# Reshaping a minibinder against a PIN domain nuclease

The starting design is a 77-residue minibinder that lays two helices against a PIN domain nuclease from Leptospira stimsonii.

Target sequence: MSRIILDSSVWIEYLGNSNSSIAAKVDELIDAENVYTNDLILSELVPFLKIRKQSKIISSLEAIERFSLKIDWNQIIEYQVSNLKNGINKVGIPDLIIAQNVVQNKAILFTLDKHFKLMSKNIKLKIY

Starting binder: DEEESEEELKKVLKLIRILMRKPKIKSLKIALKILEEMYKQSKNPELKKKIKKLIEEVEEKLKKYEEEDEDEEEEED

Predicted complex (target, then binder):
Amino acid sequence: MSRIILDSSVWIEYLGNSNSSIAAKVDELIDAENVYTNDLILSELVPFLKIRKQSKIISSLEAIERFSLKIDWNQIIEYQVSNLKNGINKVGIPDLIIAQNVVQNKAILFTLDKHFKLMSKNIKLKIY
Amino acid sequence: DEEESEEELKKVLKLIRILMRKPKIKSLKIALKILEEMYKQSKNPELKKKIKKLIEEVEEKLKKYEEEDEDEEEEED
Repeated sequence: MSRIILDSSVWIEYLGNSNSSIAAKVDELIDAENVYTNDLILSELVPFLKIRKQSKIISSLEAIERFSLKIDWNQIIEYQVSNLKNGINKVGIPDLIIAQNVVQNKAILFTLDKHFKLMSKNIKLKIY
Repeated sequence: DEEESEEELKKVLKLIRILMRKPKIKSLKIALKILEEMYKQSKNPELKKKIKKLIEEVEEKLKKYEEEDEDEEEEED
């Protein structure tokens, strides 16, 4: 079994139930793999869930095991330099921190964000 | 009186399966609390049945992990 992290783009589609193909894929992934998260992903997601008063979903997500954010700022800089050298622009610092967290924990990222998919070509980031 | 939709509650049940796949005592206790609240609030008989089954699964895992916790076992020798 692999260590899978879903970023907020996938969680939003899953919890919003707006895309049956994504929802089915997430359901299968939950049944087959070990799912983890981190505080940055939760911080991106939970505010919207609180506005919608979805407390049981929030409590469930917050109970998922988290990989601690252990930020290596020199590597964040190196990631962005590599991105720019490869024509990948406007990747925000939060996404670089997520990518670093995934790599540090030998996990695989499930995401709908094309920036992560592009970065996977020049960073040791595995995409689900 | 119930505010959560049936679809939202089905998502909660699926998220709880994440907690059960690699269970920790703390996460299982949170899952149990959520399920018990859902059971009391739900008026859908089929959903209550699924919730009850999952409560039983969580309780079994909690019992197993608490019995295997050697740090809290009293020595009688």

The binder's first helix sets L15 against target W11, S60 and L61, and I18 against target I30, V35 and I64. Its second helix runs past target K56, S59 and A63, with polar contacts around the edges.

All the structures and binding effects here come from computation, not measurement. Each candidate adds mutations to the current lead, the best design so far, and is compared with it. Mutations always refer to the binder.

## 1. E7Y/L15M/I16L/I30M

Q: What does E7Y/L15M/I16L/I30M do to predicted affinity?

A: It lowers it sharply, and no reliable bound structure emerges. Binder E7 and I16 have little contact to lose, whereas L15 sits against target W11 and binder I30 against target A63. Flexible methionines may fit those spots poorly, though four simultaneous changes obscure the cause.

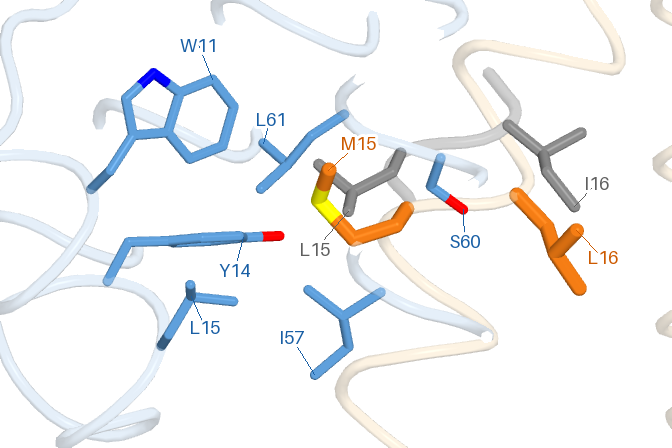
L15M and I16L near target W11, S60 and L61, with old side chains in gray, new ones in orange and target residues in blue. Only one of the repeated predictions is pictured each time, with dashes for its possible hydrogen bonds; the text goes by what most predictions agree on, which may be fewer bonds.

## 2. K11I/K24R

Q: What's the verdict on K11I/K24R?

A: Unfavourable, with weaker predicted binding. Isoleucine cannot make binder K11's hydrogen bond to the target Y14 backbone, and rests on target L15 instead. Binder R24 gives up the salt bridge to target E65 for a backbone hydrogen bond at A63. Either exchange could be the cost.

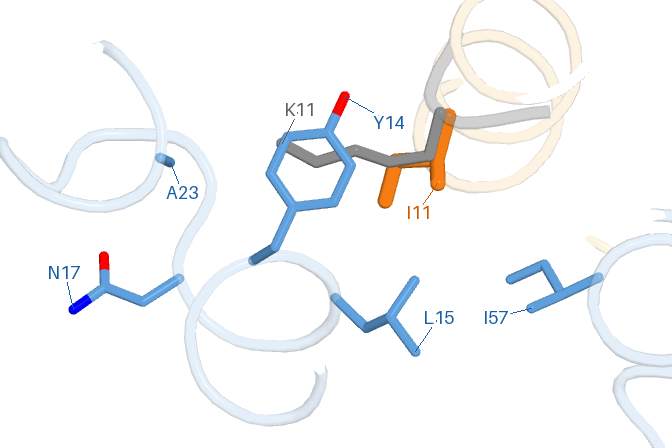
K11I beside target Y14 and L15.

## 3. I18V/L19M/K24L/Q41L

Q: Does I18V/L19M/K24L/Q41L leave binding intact?

A: No, modelled binding is badly impaired, and the binder's placement becomes uncertain. Valine shortens the side chain facing target I30, V35 and I64, while methionine alters the one on A63. The new leucines can supply neither the salt bridge to target E65 nor the hydrogen bond to K56. Several losses may add up.

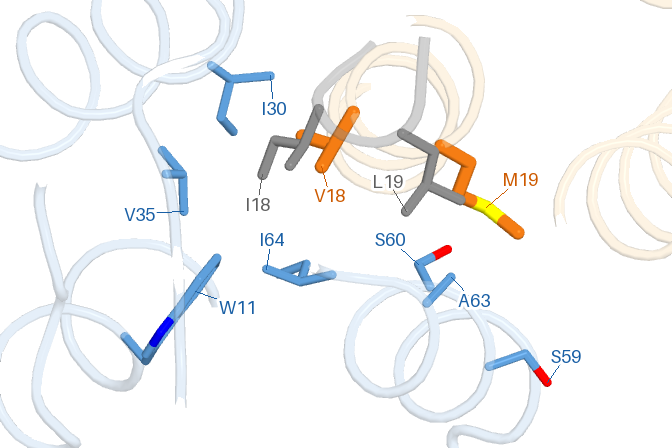
I18V and L19M near target I30, V35, A63 and I64.

## 4. E8L/I16M

Q: Would the E8L/I16M variant bind more weakly than the current lead, or more strongly?

A: Much more weakly, the prediction says, with no dependable binding position. Binder E8 lies against target Q54 and I57, while I16 only grazes S60. Leucine may suit the partly polar surroundings of position 8 poorly, but I16M could also contribute.

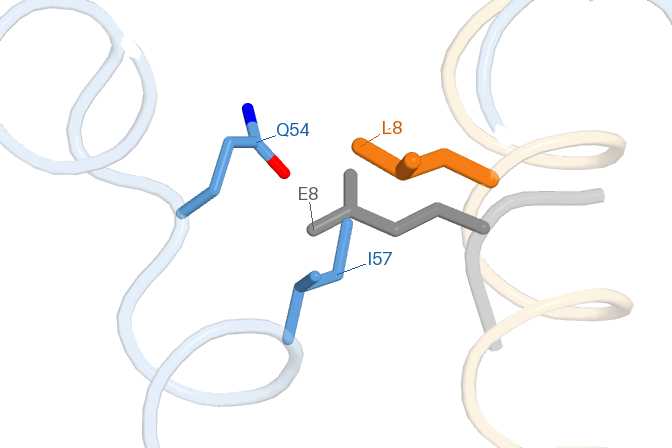
E8L beside target Q54 and I57.

## 5. I34V/M38A

Q: Should I34V/M38A be considered a downgrade?

A: No, it is a predicted upgrade and becomes the current lead. Binder V34 keeps contact with target K56 but leaves S59, and A38 only brushes the lysine that methionine leaned on. Binder L9 now reaches target K56, and binder K22 no longer sits close to the like-charged target R3. Less bulk may let the helices settle more comfortably.

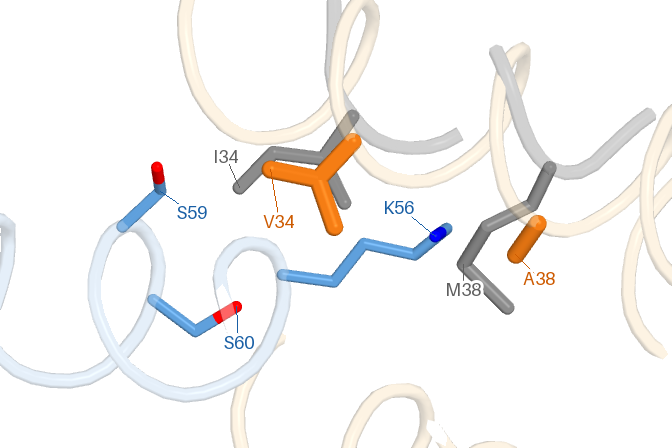
I34V and M38A near target K56, S59 and S60.

## 6. K14Q/L19I/R21K/S27P

Q: What happens to computed affinity with K14Q/L19I/R21K/S27P?

A: It rises, and all four mutations carry forward into a new lead. Binder Q14 hydrogen-bonds to target D27, giving up a salt bridge to D31. Binder K21 bonds to the backbone of target I30 as well as D31 and E33, an arrangement that suits lysine's amino group.

Binder I19 keeps target A63 but loses I64, and P27 gives up serine's hydrogen bond to A63. With gains and losses mixed, no single mutation earns the credit.

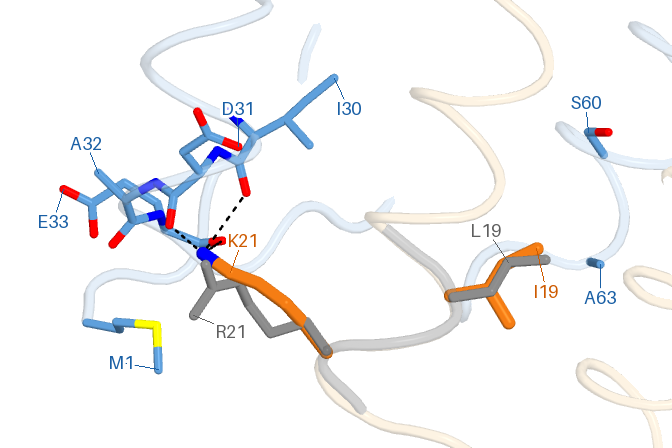
R21K and L19I near target I30, D31, E33 and A63.

## 7. K11I/D71T

Q: How does K11I/D71T fare?

A: Neutral: predicted binding is about the same, so the lead stays. Binder I11 loses the backbone hydrogen bond but lies against both target Y14 and L15, while position 71 makes no lasting contact. This casts suspicion on K24R in candidate 2, although the lead has changed since then.

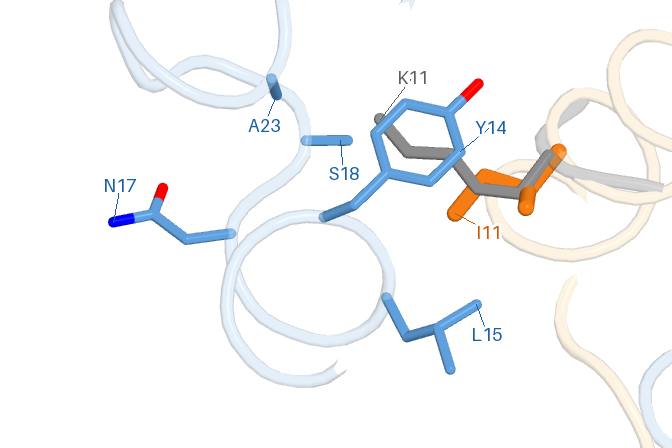
K11I near target Y14, L15 and N17.

## 8. E4L/Q14R/M20I/E72D

Q: Does binding survive E4L/Q14R/M20I/E72D intact?

A: No, it is predicted to weaken. In the current lead, binder E4 bonds to the backbone of target S55, K56 and I57 and pairs with K56's charge; leucine merely rests on K56. Binder R14 gains salt bridges to target D27 and D31, while positions 20 and 72 stay off the interface. Binder E8, L9 and K11 also lose contacts, so the cause is hard to place.

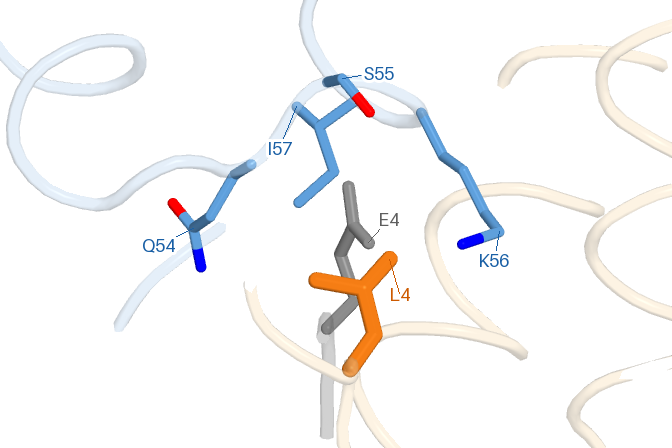
E4L beside target Q54, S55, K56 and I57.

## 9. E4N/K11G/K21I/I30L

Q: Is E4N/K11G/K21I/I30L likely to bind more weakly or more strongly?

A: Far more weakly, by prediction, and no trustworthy complex results. Isoleucine cannot reproduce binder K21's hydrogen bonds to the target backbone, and glycine at 11 may loosen the first helix. The mutations also remove binder E4's charge and reshape the side chain on target S59 and A63, leaving several suspects.

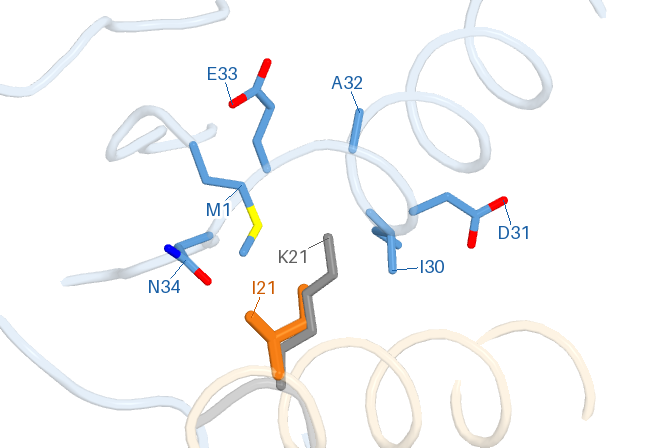
K21I near target I30, D31 and E33, with the variant overlaid on the earlier design's pose.

## 10. E8R/I18Y

Q: Is E8R/I18Y a step down from the current lead?

A: Yes, a large predicted downgrade, with no convincing docked arrangement. Binder E8 forms a salt bridge with target R52 in the lead, so arginine could turn attraction into repulsion. Tyrosine may also be too bulky for I18's place among target I30, V35 and I64.

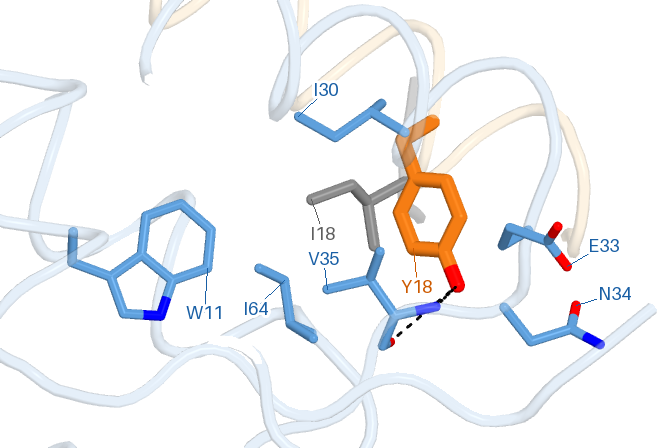
I18Y among target W11, I30, V35 and I64.

## 11. L15E/I19V

Q: Tell me what L15E/I19V does to expected affinity.

A: It lowers it drastically, and the model cannot place the binder with confidence. Glutamate brings a charge to the largely hydrophobic patch at target W11 and L61, where shedding its water is probably costly. Valine also trims the side chain resting on target A63.

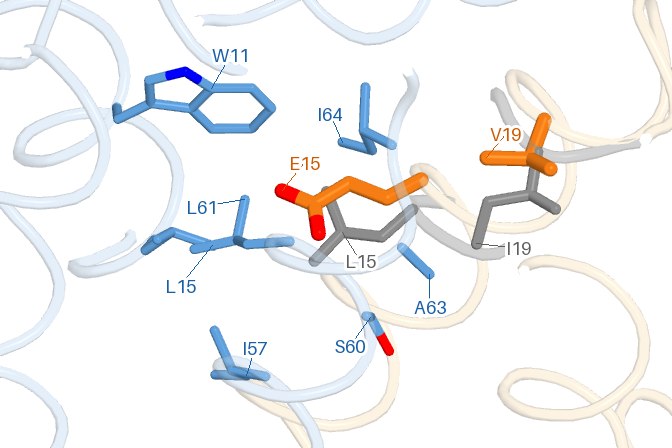
L15E and I19V near target W11, L61 and A63, with the variant overlaid on the earlier design's pose.

## 12. L15V/P27A

Q: What's the verdict on L15V/P27A?

A: Very unfavourable, with much weaker predicted binding. Binder V15 still touches target W11, S60 and L61 and adds I64, while A27 skims target A63 as proline did. Binder E4 loses some contacts, but these changes don't readily explain so large a drop. Leucine's reach or proline's rigidity may matter.

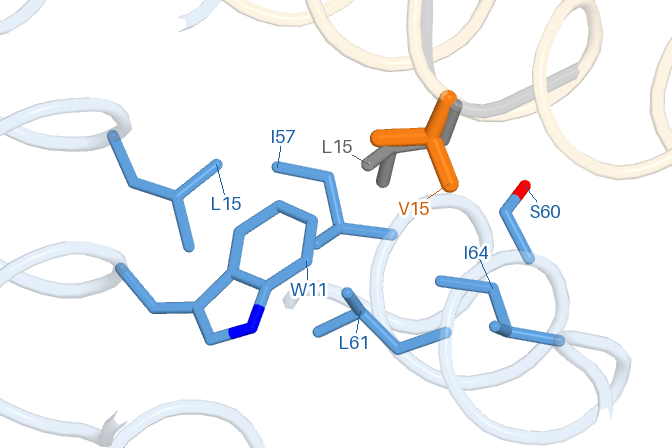
L15V among target W11, S60, L61 and I64.

## 13. K21F/D77Y

Q: Does K21F/D77Y preserve binding?

A: No, computed binding falls steeply. Binder F21 lies against target M1 and N34 but cannot hydrogen-bond to the backbone of I30, D31 and E33. Position 77 makes no stable contact either way, so those lost bonds are the likelier cause, in keeping with K21I in candidate 9.

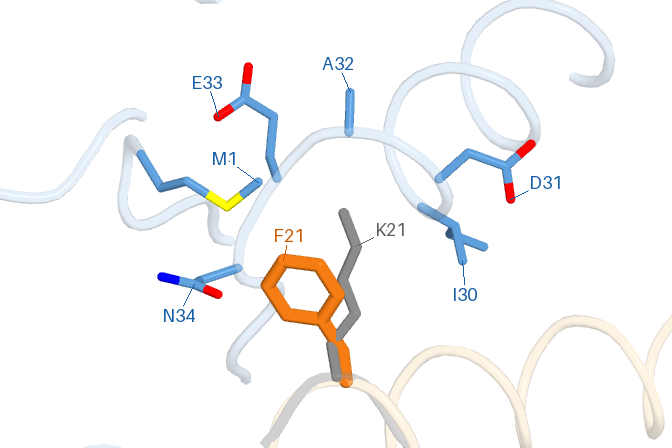
K21F near target M1, D31, E33 and N34.

## 14. E2L/Q14K

Q: Would E2L/Q14K bind more weakly than the current lead, or more strongly?

A: Probably neither; the predictions are roughly equal, and the lead is kept. Binder K14 trades the hydrogen bond to target D27 for a salt bridge to D31, and L2 loosens the contact with target K53. This acidic edge seems to accept either glutamine or lysine.

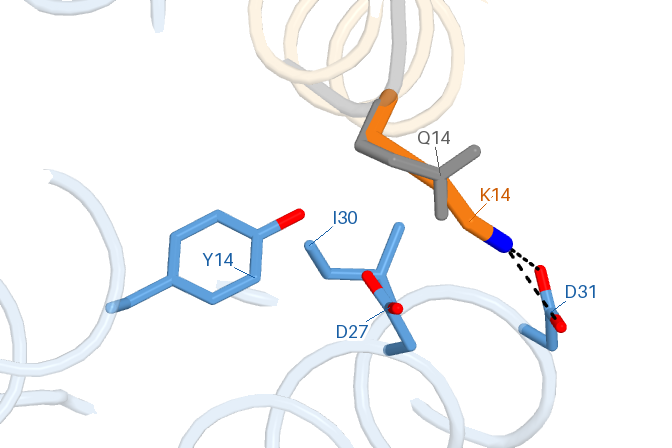
Q14K beside target D27 and D31.

## 15. E3Q/E4R

Q: Should E3Q/E4R count as a downgrade?

A: No, it is essentially a lateral move in predicted binding, and is not adopted. Both binder residues come away from the target, erasing E4's network around target K56, while binder R17 gains a salt bridge to target D31. E4 looks dispensable despite its contacts, so losing them probably doesn't explain candidate 8 alone.

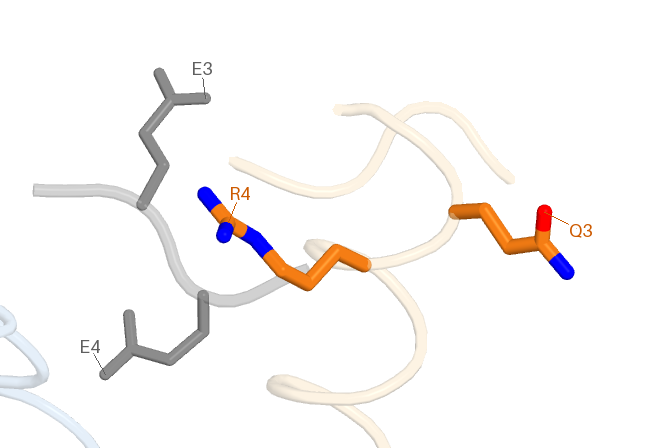
E4R and E3Q, with the old binder overlaid on the new pose and no target residue near enough to draw.

## 16. E2D/K11N

Q: What does E2D/K11N do to modelled affinity?

A: It leaves it about unchanged, and the lead stands. Binder D2 moves from target K53 to a hydrogen bond with S55, and N11 bonds to the backbone of target L15 instead of Y14. Both positions appear able to find alternative partners.

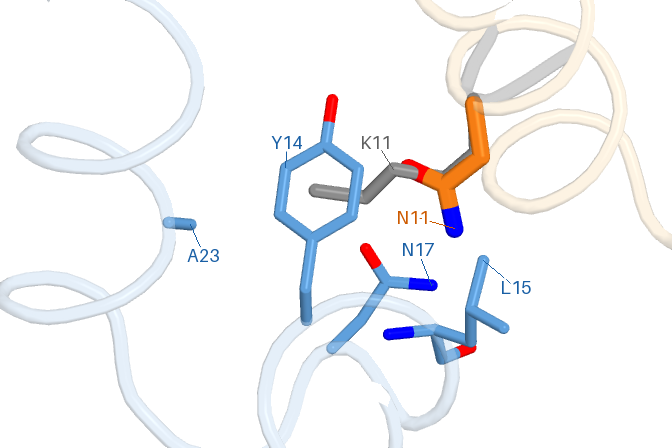
K11N near target Y14, L15 and N17.

## What this target wants

The best design is candidate 6, which carries K14Q/L19I/R21K/S27P/I34V/M38A. It has a confidently modelled interface and is predicted to bind better than the start.

Final binder: DEEESEEELKKVLQLIRIIMKKPKIKPLKIALKVLEEAYKQSKNPELKKKIKKLIEEVEEKLKKYEEEDEDEEEEED

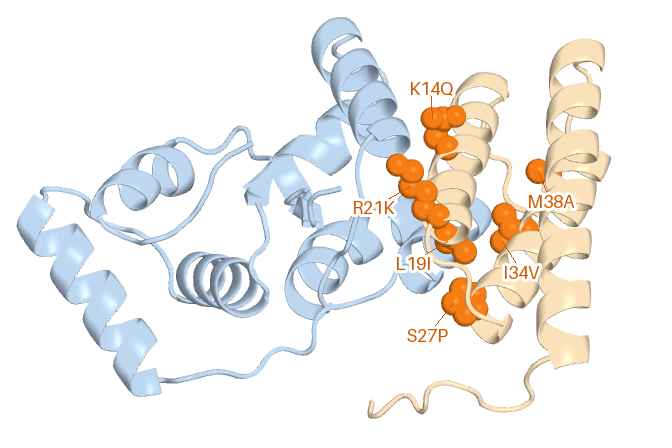
The final complex, with the target in pale blue, the binder in pale orange and side chains that differ from the start as orange spheres.

The predictions favor a closely fitted aliphatic centre: binder L15 against target W11 and L61, I18 against target I30, V35 and I64, and I19 and I30 near target A63. Every candidate altering binder 15, 18 or 30 fares far worse, though always with other mutations present.

Around that centre, they favor a hydrogen-bond donor such as lysine at binder 21 for the target backbone, E8 facing target R52 and Q54, and K24 beside target E65. The smaller V34 and A38 work as a pair near target K56. Binder positions 2, 4, 11 and 14 allow more variety.

The changes to avoid, on these predictions, are charge or altered size in the hydrophobic centre, hydrophobic residues at binder 21, and loss of the acid at binder 8.